# Designing a minibinder against a HicB family protein

The target was a HicB family protein from Comamonadaceae.

Target sequence: MPAVHEAREIVVNVYYSQEARGFWAESPDLNGLAASGDTRAEVEQEARWAAETIYEYQGRGEPPNLVFRDAKISEE

Starting binder sequence: SIIAKAIISFVEESIKEITEKFEKTKSREALIEALDDLIDTQNEALRLASELLSGDPKLQHAVAFEAISKIKKARVSVIENH

The two are predicted to dock like this:
């Protein structure tokens, strides 16, 4: 019998700041997940590390896959 | 902006308090508490930026980036020094 596993995704919203010339990210799916970096790749790597750190110190094992989405802050 | 500076000062002062408390014992319990406190600081900084700077998205984004960057540096520091 193949093992049953459940895939859960953590959505990570990625924002760009023209003034800082860099990206930052947060997630509605994992409390405390946030990351920043000069490139999209850097912010994605930091988010993965941050998620692993949060899960480790909460005793939750390995985090699920992260799904990165470009996001914009509403003007109003 | 006075609001932006206040948010960053809150982050800096919170980081100082958290790391000084961690340095007293450097135990795994102290590390977990420091990481939890850094998460709380990060959440509050992002909440304040969202609520108080909502009318200036460019400034809100810049403050968010700076706050997150400072929190990351503190997180790395406490992990490396425990």
């Amino acid at each position: 019998m193949p093992a049953v596993h459940e895939a859960r995704e953590i959505v990570v919203n990625v924002y760009y700041s023209q003034e800082a010339r860099g990206f930052w990210a947060e997630s509605p799916d994992l409390n405390g997940l946030a990351a920043s970096g000069d490139t999209r790749a850097e912010v994605e790597q930091e988010a993965r590390w941050a998620a692993e750190t949060i899960y480790e110190y909460q005793g939750r094992g390995e985090p699920p896959n992260l799904v990165f989405r470009d996001a914009k802050i509403s003007e109003e | 902006s006075i609001i932006a500076k206040a948010i960053i000062s809150f982050v800096e002062e919170s980081i100082k308090e958290i790391t000084e408390k961690f340095e007293k014992t450097k135990s795994r319990e102290a590390l977990i508490e420091a990481l939890d406190d850094l998460i709380d600081t990060q959440n509050e900084a992002l909440r304040l930026a969202s609520e108080l700077l909502s009318g200036d998205p460019k400034l809100q984004h810049a403050v968010a980036f700076e706050a997150i960057s400072k929190i990351k540096k503190a997180r790395v520091s406490v992990i490396e020094n425990h």

Every structure and binding effect described here is a computational prediction, not a measurement.

## Helices 2 and 3 along the target surface

The first variant put methionine in place of the binder's His61, serine in place of Ala62 and tryptophan in place of Ala64, and its complex was predicted to be far less tight than that of the starting design. These helix 3 residues had all touched the target: His61 at Tyr15, Ser17 and Ile73, Ala62 at Glu19, and Ala64 at Trp24. Afterwards the binder could not be placed reliably, and no single substitution could be blamed. The starting design remained the current lead.

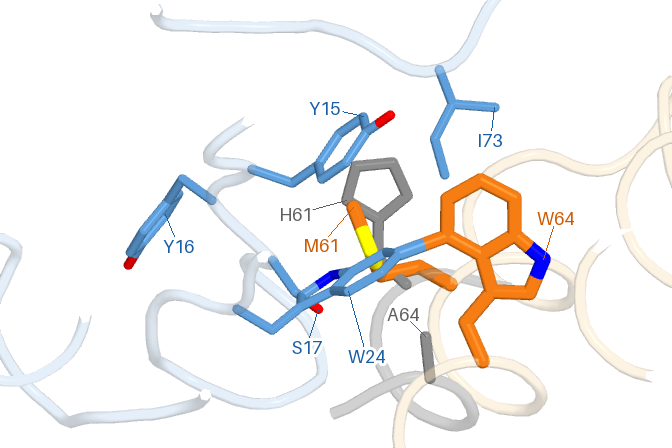
Methionine in place of His61 and tryptophan in place of Ala64, with old side chains gray, new ones orange, and target residues including Tyr15, Trp24 and Ile73 blue. Here and below, any dashes link polar atoms that lie close in one sampled model; only those that persist from model to model count as bonds in the text.

Phenylalanine in place of the binder's Leu35 brought a predicted loss in complex formation. Leu35, on helix 2, had rested against the target's Tyr57, whereas the phenylalanine found no lasting partner and the binder sat differently. Both side chains are hydrophobic, so the difficulty may have been the size and shape of the ring.

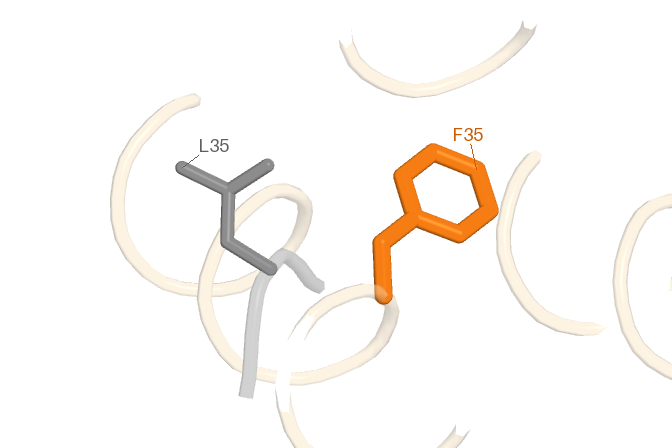
Phenylalanine in place of Leu35, with the earlier binder laid onto the variant's pose.

With glutamate in place of Gln42, proline in place of Ser69 and tyrosine in place of Arg75, the binder was expected to bind far less avidly than the current lead. Gln42 had hydrogen-bonded to the backbone of the target's Gly32, and Ser69 to the target's Ser36, while Arg75 only grazed the surface. The variant had no dependable binding position. Glutamate lacks glutamine's hydrogen-bond donor and proline tends to break helices, so either could have contributed.

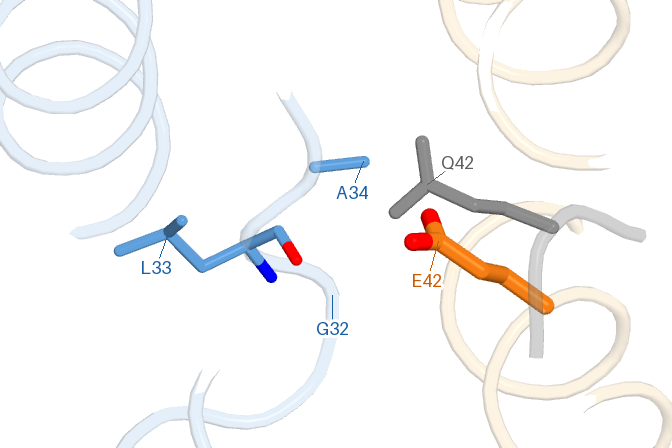
Glutamate in place of Gln42, beside the target's Gly32, Leu33 and Ala34.

Glutamate in place of the binder's Ile32 gave a complex modelled as less tight than the current lead's. Old and new side chains alike only brushed the target's Tyr57, and the binder's Gln42 even gained a hydrogen bond to the backbone of the target's Leu33. The contacts did not explain the loss.

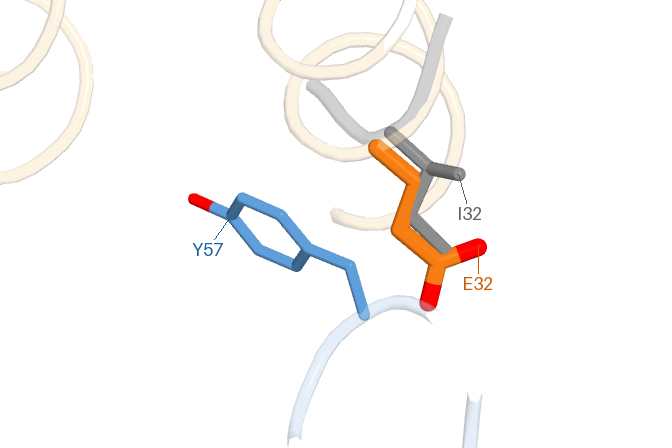
Glutamate in place of Ile32, near the target's Tyr57.

For serine in place of the binder's Arg28, the computed consequence was a loss in binding. The long arginine had reached from helix 2 to lie against the target's Tyr57, while serine made no steady contact. The binder's Ile39 gained a contact with the target's Asn31, but this apparently could not make up for the reduced cover of the aromatic ring.

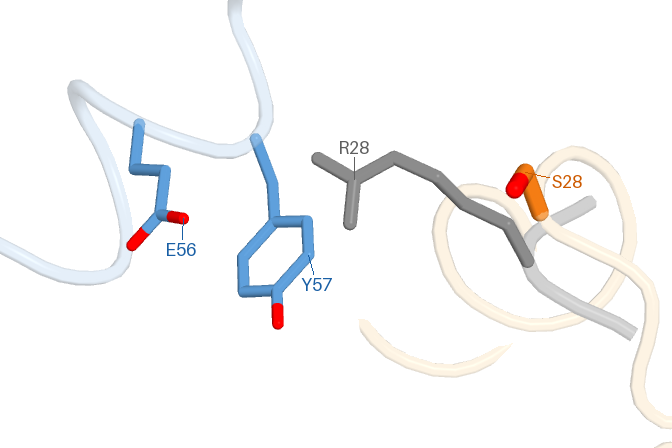
Serine in place of Arg28, with the target's Glu56 and Tyr57.

## The strands around the target's Trp24

The variant with lysine in place of the binder's Ala64 was predicted to bind far more avidly than the current lead. Both residues packed from helix 3 against the target's Trp24, but lysine offers a longer hydrocarbon chain and a positive charge, either of which might suit an indole ring. Nearby, contact with the target's Glu19 passed from the binder's Ala62 to its Lys58. This variant became the current lead.

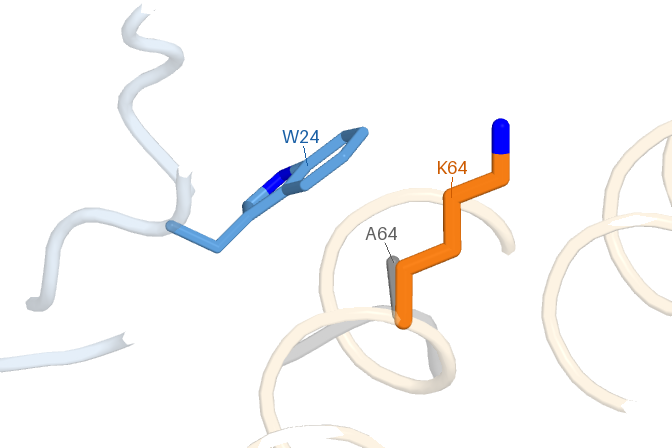
Lysine in place of Ala64, beside the target's Trp24.

Glycine in place of the binder's Phe65, leucine in place of Ile68 and isoleucine in place of Lys72 produced a far weaker predicted complex than the current lead. Phe65 had covered the target's Ala20, Gly22, Phe23, Trp24 and Ser36, while glycine scarcely reached Trp24. Leucine kept Ile68's contacts with the target's Trp24 and Ala34 but lost Ala35 and Ser36. Ile72 packed against those two, but Lys72's salt bridge to the target's Glu46 was gone. The binder also lost hydrogen bonds from Gln42 and Ser69 while gaining one from Arg75. Removing the ring and removing the charge were both plausible costs, though their effects could not be separated.

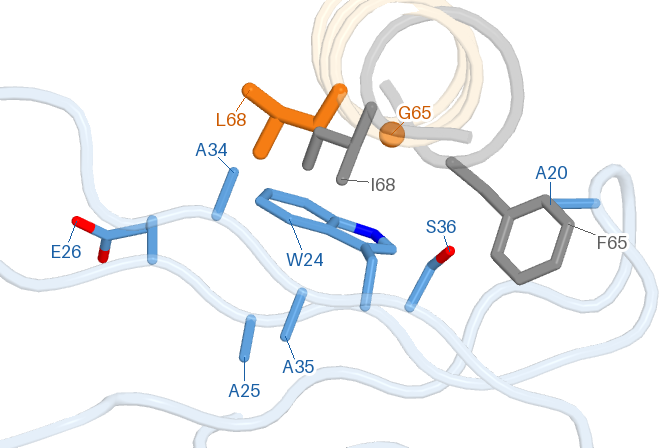
Leucine in place of Ile68 and glycine in place of Phe65, with target residues including Ala20, Trp24, Ala34 and Ser36.

## The target's Gly32 loop and the helix bearing Trp49

With leucine in place of Ile39, the binder was expected to bind far less avidly than the current lead. This helix 2 position kept its contact with the target's Gly32 and added one with Ile54, so the contacts gave no clear reason for the drop. The two side chains differ only in branching, which suggested a site sensitive to exact shape.

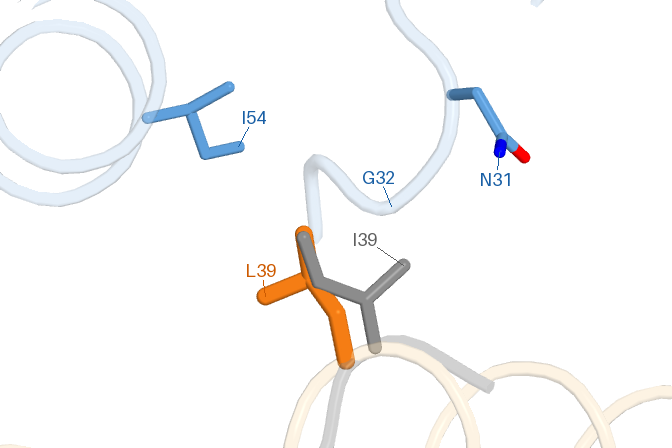
Leucine in place of Ile39, with the target's Asn31, Gly32 and Ile54.

Valine in place of the binder's Ile32, alanine in place of Ser54 and methionine in place of Arg75 together brought a large predicted gain in complex formation. Position 32 still packed against the target's Tyr57, position 75 still met the target's Trp49, and position 54, in a loop, had no regular partner before or after. Elsewhere, the binder's Ile39, Ala62 and Phe65 picked up the target's Tyr57, Glu19 and Gly37 respectively, while its Leu31, Lys58 and His61 gave up contacts. Flexible, uncharged methionine may have suited the Trp49 surface, but it was never tried alone. All three substitutions joined Lys64 in the current lead.

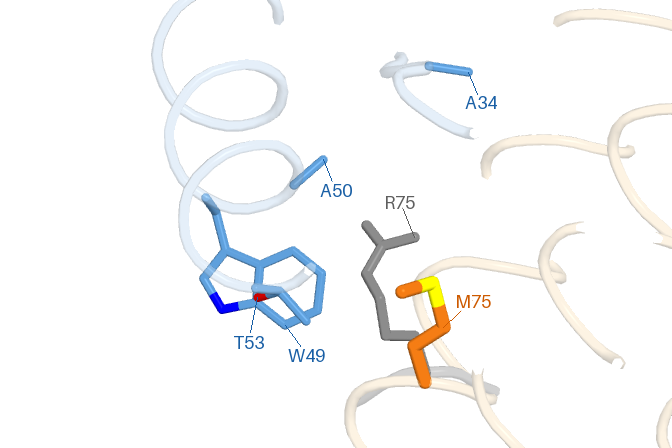
Methionine in place of Arg75, with the target's Ala34, Trp49, Ala50 and Thr53.

## The middle of helix 3 and the target's Asn31 to Ser36

The next variant had serine in place of the binder's Val32, glutamine in place of Pro57 and tyrosine in place of Ile68, and its complex was computed to be far less tight than the current lead's. Val32 had touched the target's Tyr57, Ile68 had nestled among the target's Trp24, Ala34, Ala35 and Ser36, and Pro57 had lacked a steady partner. No convincing arrangement emerged afterwards. Tyrosine may have been too bulky for its site, or serine too polar.

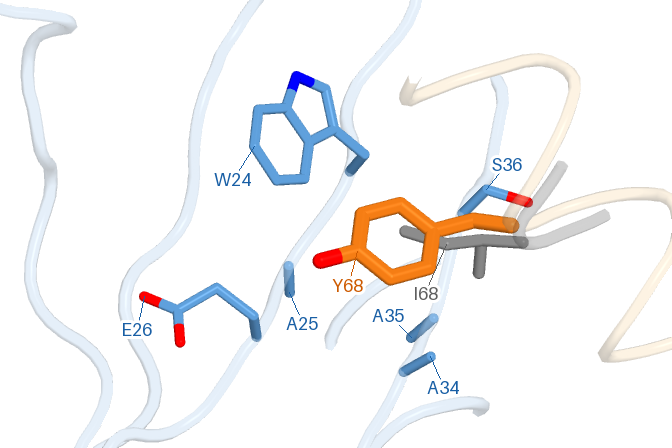
Tyrosine in place of Ile68, with target residues including Trp24, Ala34, Ala35 and Ser36.

Methionine in place of the binder's Leu59, methionine in place of Phe65 and glutamine in place of Ile68 meant a large loss in predicted binding. Leu59 had only skimmed the target's Glu19, but the other two had formed a broad hydrophobic patch over the target's strands. The variant could not be docked with confidence, perhaps because that patch lost its ring and acquired a polar amide at once.

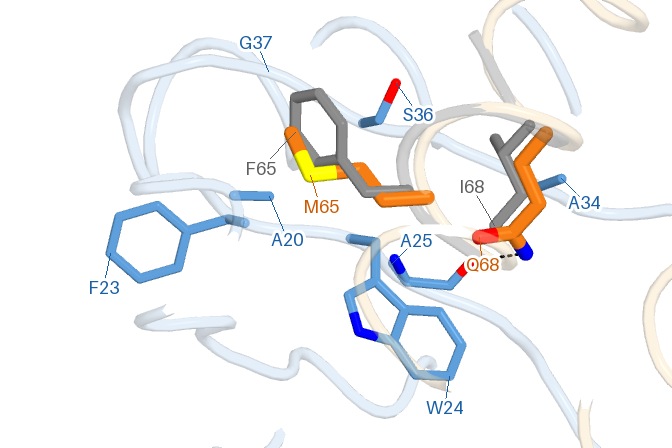
Methionine in place of Phe65 and glutamine in place of Ile68, with target residues including Phe23, Trp24, Ala34 and Ser36.

The variant with aspartate in place of the binder's Asn43 was predicted to bind less avidly than the current lead. The asparagine, on helix 2, had hydrogen-bonded to the target's Asn31, which the aspartate hardly touched. Aspartate has nearly the same shape but is charged and has no side-chain donor, so the amide itself probably mattered.

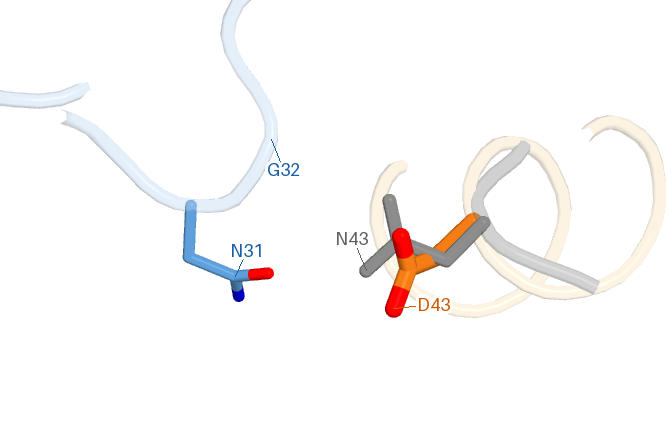
Aspartate in place of Asn43, beside the target's Asn31 and Gly32.

## The beginning of helix 3

Asparagine in place of the binder's Lys58, methionine in place of His61 and tyrosine in place of Val76 gave a complex modelled as less tight than the current lead's. Position 58 lost its contact with the target's Glu75. Met61 exchanged histidine's packing on the target's Tyr15 and Trp24 for Tyr16, Ser17 and Ile73, and bonded to Trp24 through its backbone instead of its side chain. Tyr76 kept the target's Trp49 and added a hydrogen bond to Glu46. The binder's Gln60 and Ser69 gained contacts too, while Phe65 lost the target's Gly37. These mixed changes did not single out a cause.

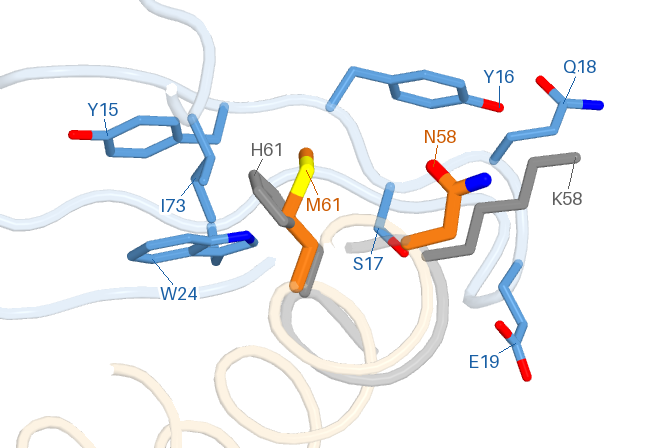
Methionine in place of His61 and asparagine in place of Lys58, with target residues including Tyr15, Ser17, Glu19, Trp24 and Ile73.

Lysine in place of the binder's Ala62 made essentially no difference to predicted complex formation. Either residue lay against the target's Glu19, which the binder's Lys58 now also touched. No salt bridge appeared despite the opposite charges, and the substitution was not kept.

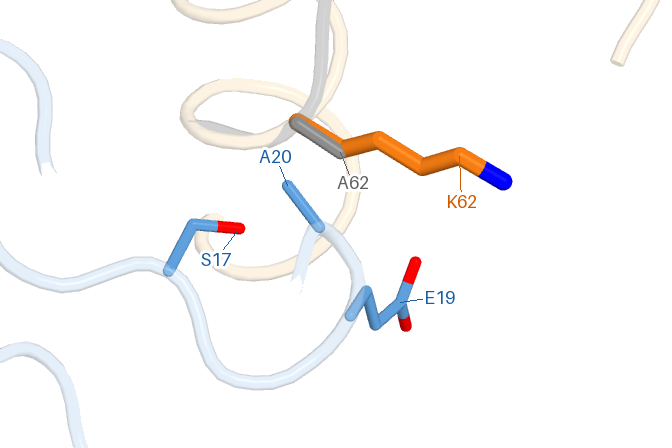
Lysine in place of Ala62, with the target's Ser17, Glu19 and Ala20.

With serine in place of His61, the binder was expected to bind more avidly than the current lead. Serine gave up histidine's packing on the target's Tyr15 and Trp24, but hydrogen-bonded to Trp24 through both side chain and backbone. The binder's Gln60 reached the target's Ile73 and Ser69 bonded to the target's Ser36, although Phe65 and Ile68 lost a little coverage. The Gln60 and Ser69 gains had also accompanied methionine at 61, so serine's small size and paired hydrogen bonds seemed the likelier explanation. This variant became the current lead.

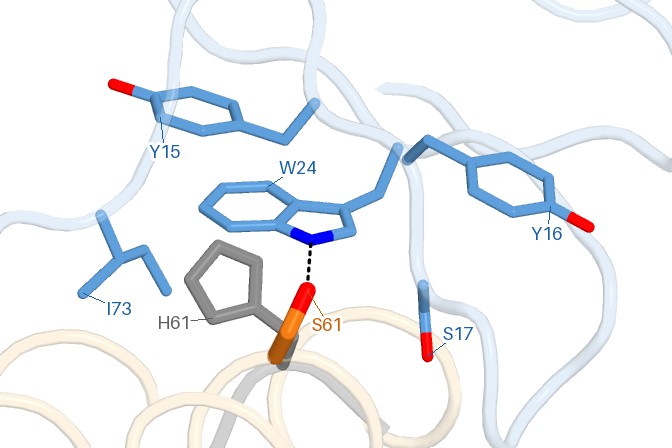
Serine in place of His61, with the target's Tyr15, Tyr16, Ser17, Trp24 and Ile73.

## The binder's Phe65 and the target's Tyr57

Serine in place of the binder's Arg28, glutamate in place of Leu35 and alanine in place of Phe65 yielded a complex predicted to be far less tight than the current lead's. The first two positions had packed against the target's Tyr57 and the third against the region around its Trp24. The variant found no reliable placement, plausibly because both helices lost packing together.

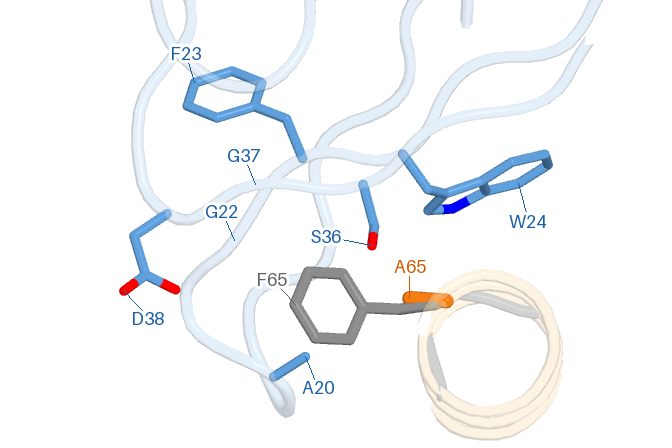
Alanine in place of Phe65, with the variant laid onto the earlier design's pose and target residues including Ala20, Gly22, Phe23, Trp24 and Ser36.

Leucine in place of the binder's Phe65 left computed binding about the same. Leucine held the target's Gly22, Phe23, Trp24 and Ser36 but no longer reached Ala20, and the binder lost Ser61's backbone hydrogen bond and the bond from Ser69. A sizeable hydrophobic side chain apparently sufficed here, even without a ring. The current lead kept its phenylalanine.

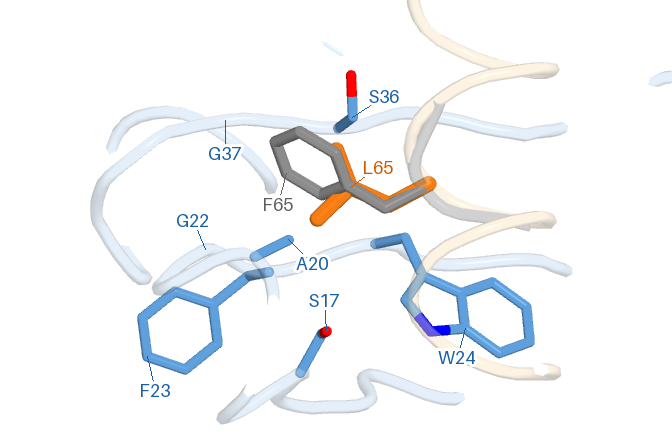
Leucine in place of Phe65, with target residues including Ala20, Gly22, Phe23, Trp24 and Ser36.

## The interface as a whole

The best design carried Val32, Ala54, Ser61, Lys64 and Met75. Its interface was modelled with confidence, and it was predicted to bind far better than the starting design.

Final binder sequence: SIIAKAIISFVEESIKEITEKFEKTKSREALVEALDDLIDTQNEALRLASELLAGDPKLQSAVKFEAISKIKKAMVSVIENH

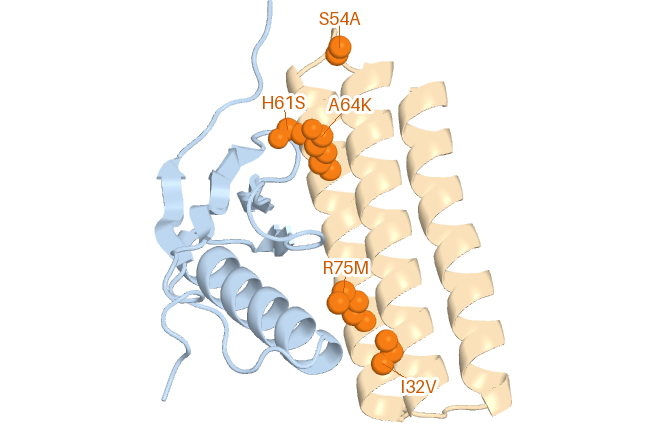
The final complex, with the target pale blue, the binder pale orange, and side chains that differ from the start as orange spheres.

On the binder's helix 3, the predictions favor surrounding the target's Trp24 with a small hydrogen-bonding residue at 61, lysine at 64, a large hydrophobic residue such as phenylalanine or leucine at 65, and isoleucine at 68. Further along, the favored design pairs Ser69 with the target's Ser36 and Lys72 with the target's Glu46, and lays Met75, Val76 and Ile79 against the target's Trp49. The evidence from position 68 onward is less direct, since none of these was changed alone.

On helix 2, the predictions favor a long side chain at 28 and leucine at 35 against the target's Tyr57, isoleucine at 39 over the target's Gly32, and neutral amides at 42 and 43 to hydrogen-bond with that loop, though 42 was changed only alongside other positions. They argue against acidic residues on this face, against shortening Arg28, and against stripping the hydrophobic patch at 65 and 68. They also caution against assuming that one hydrophobic residue can stand in for another: leucine was tolerated at 65, but at 39 it carried a large predicted cost.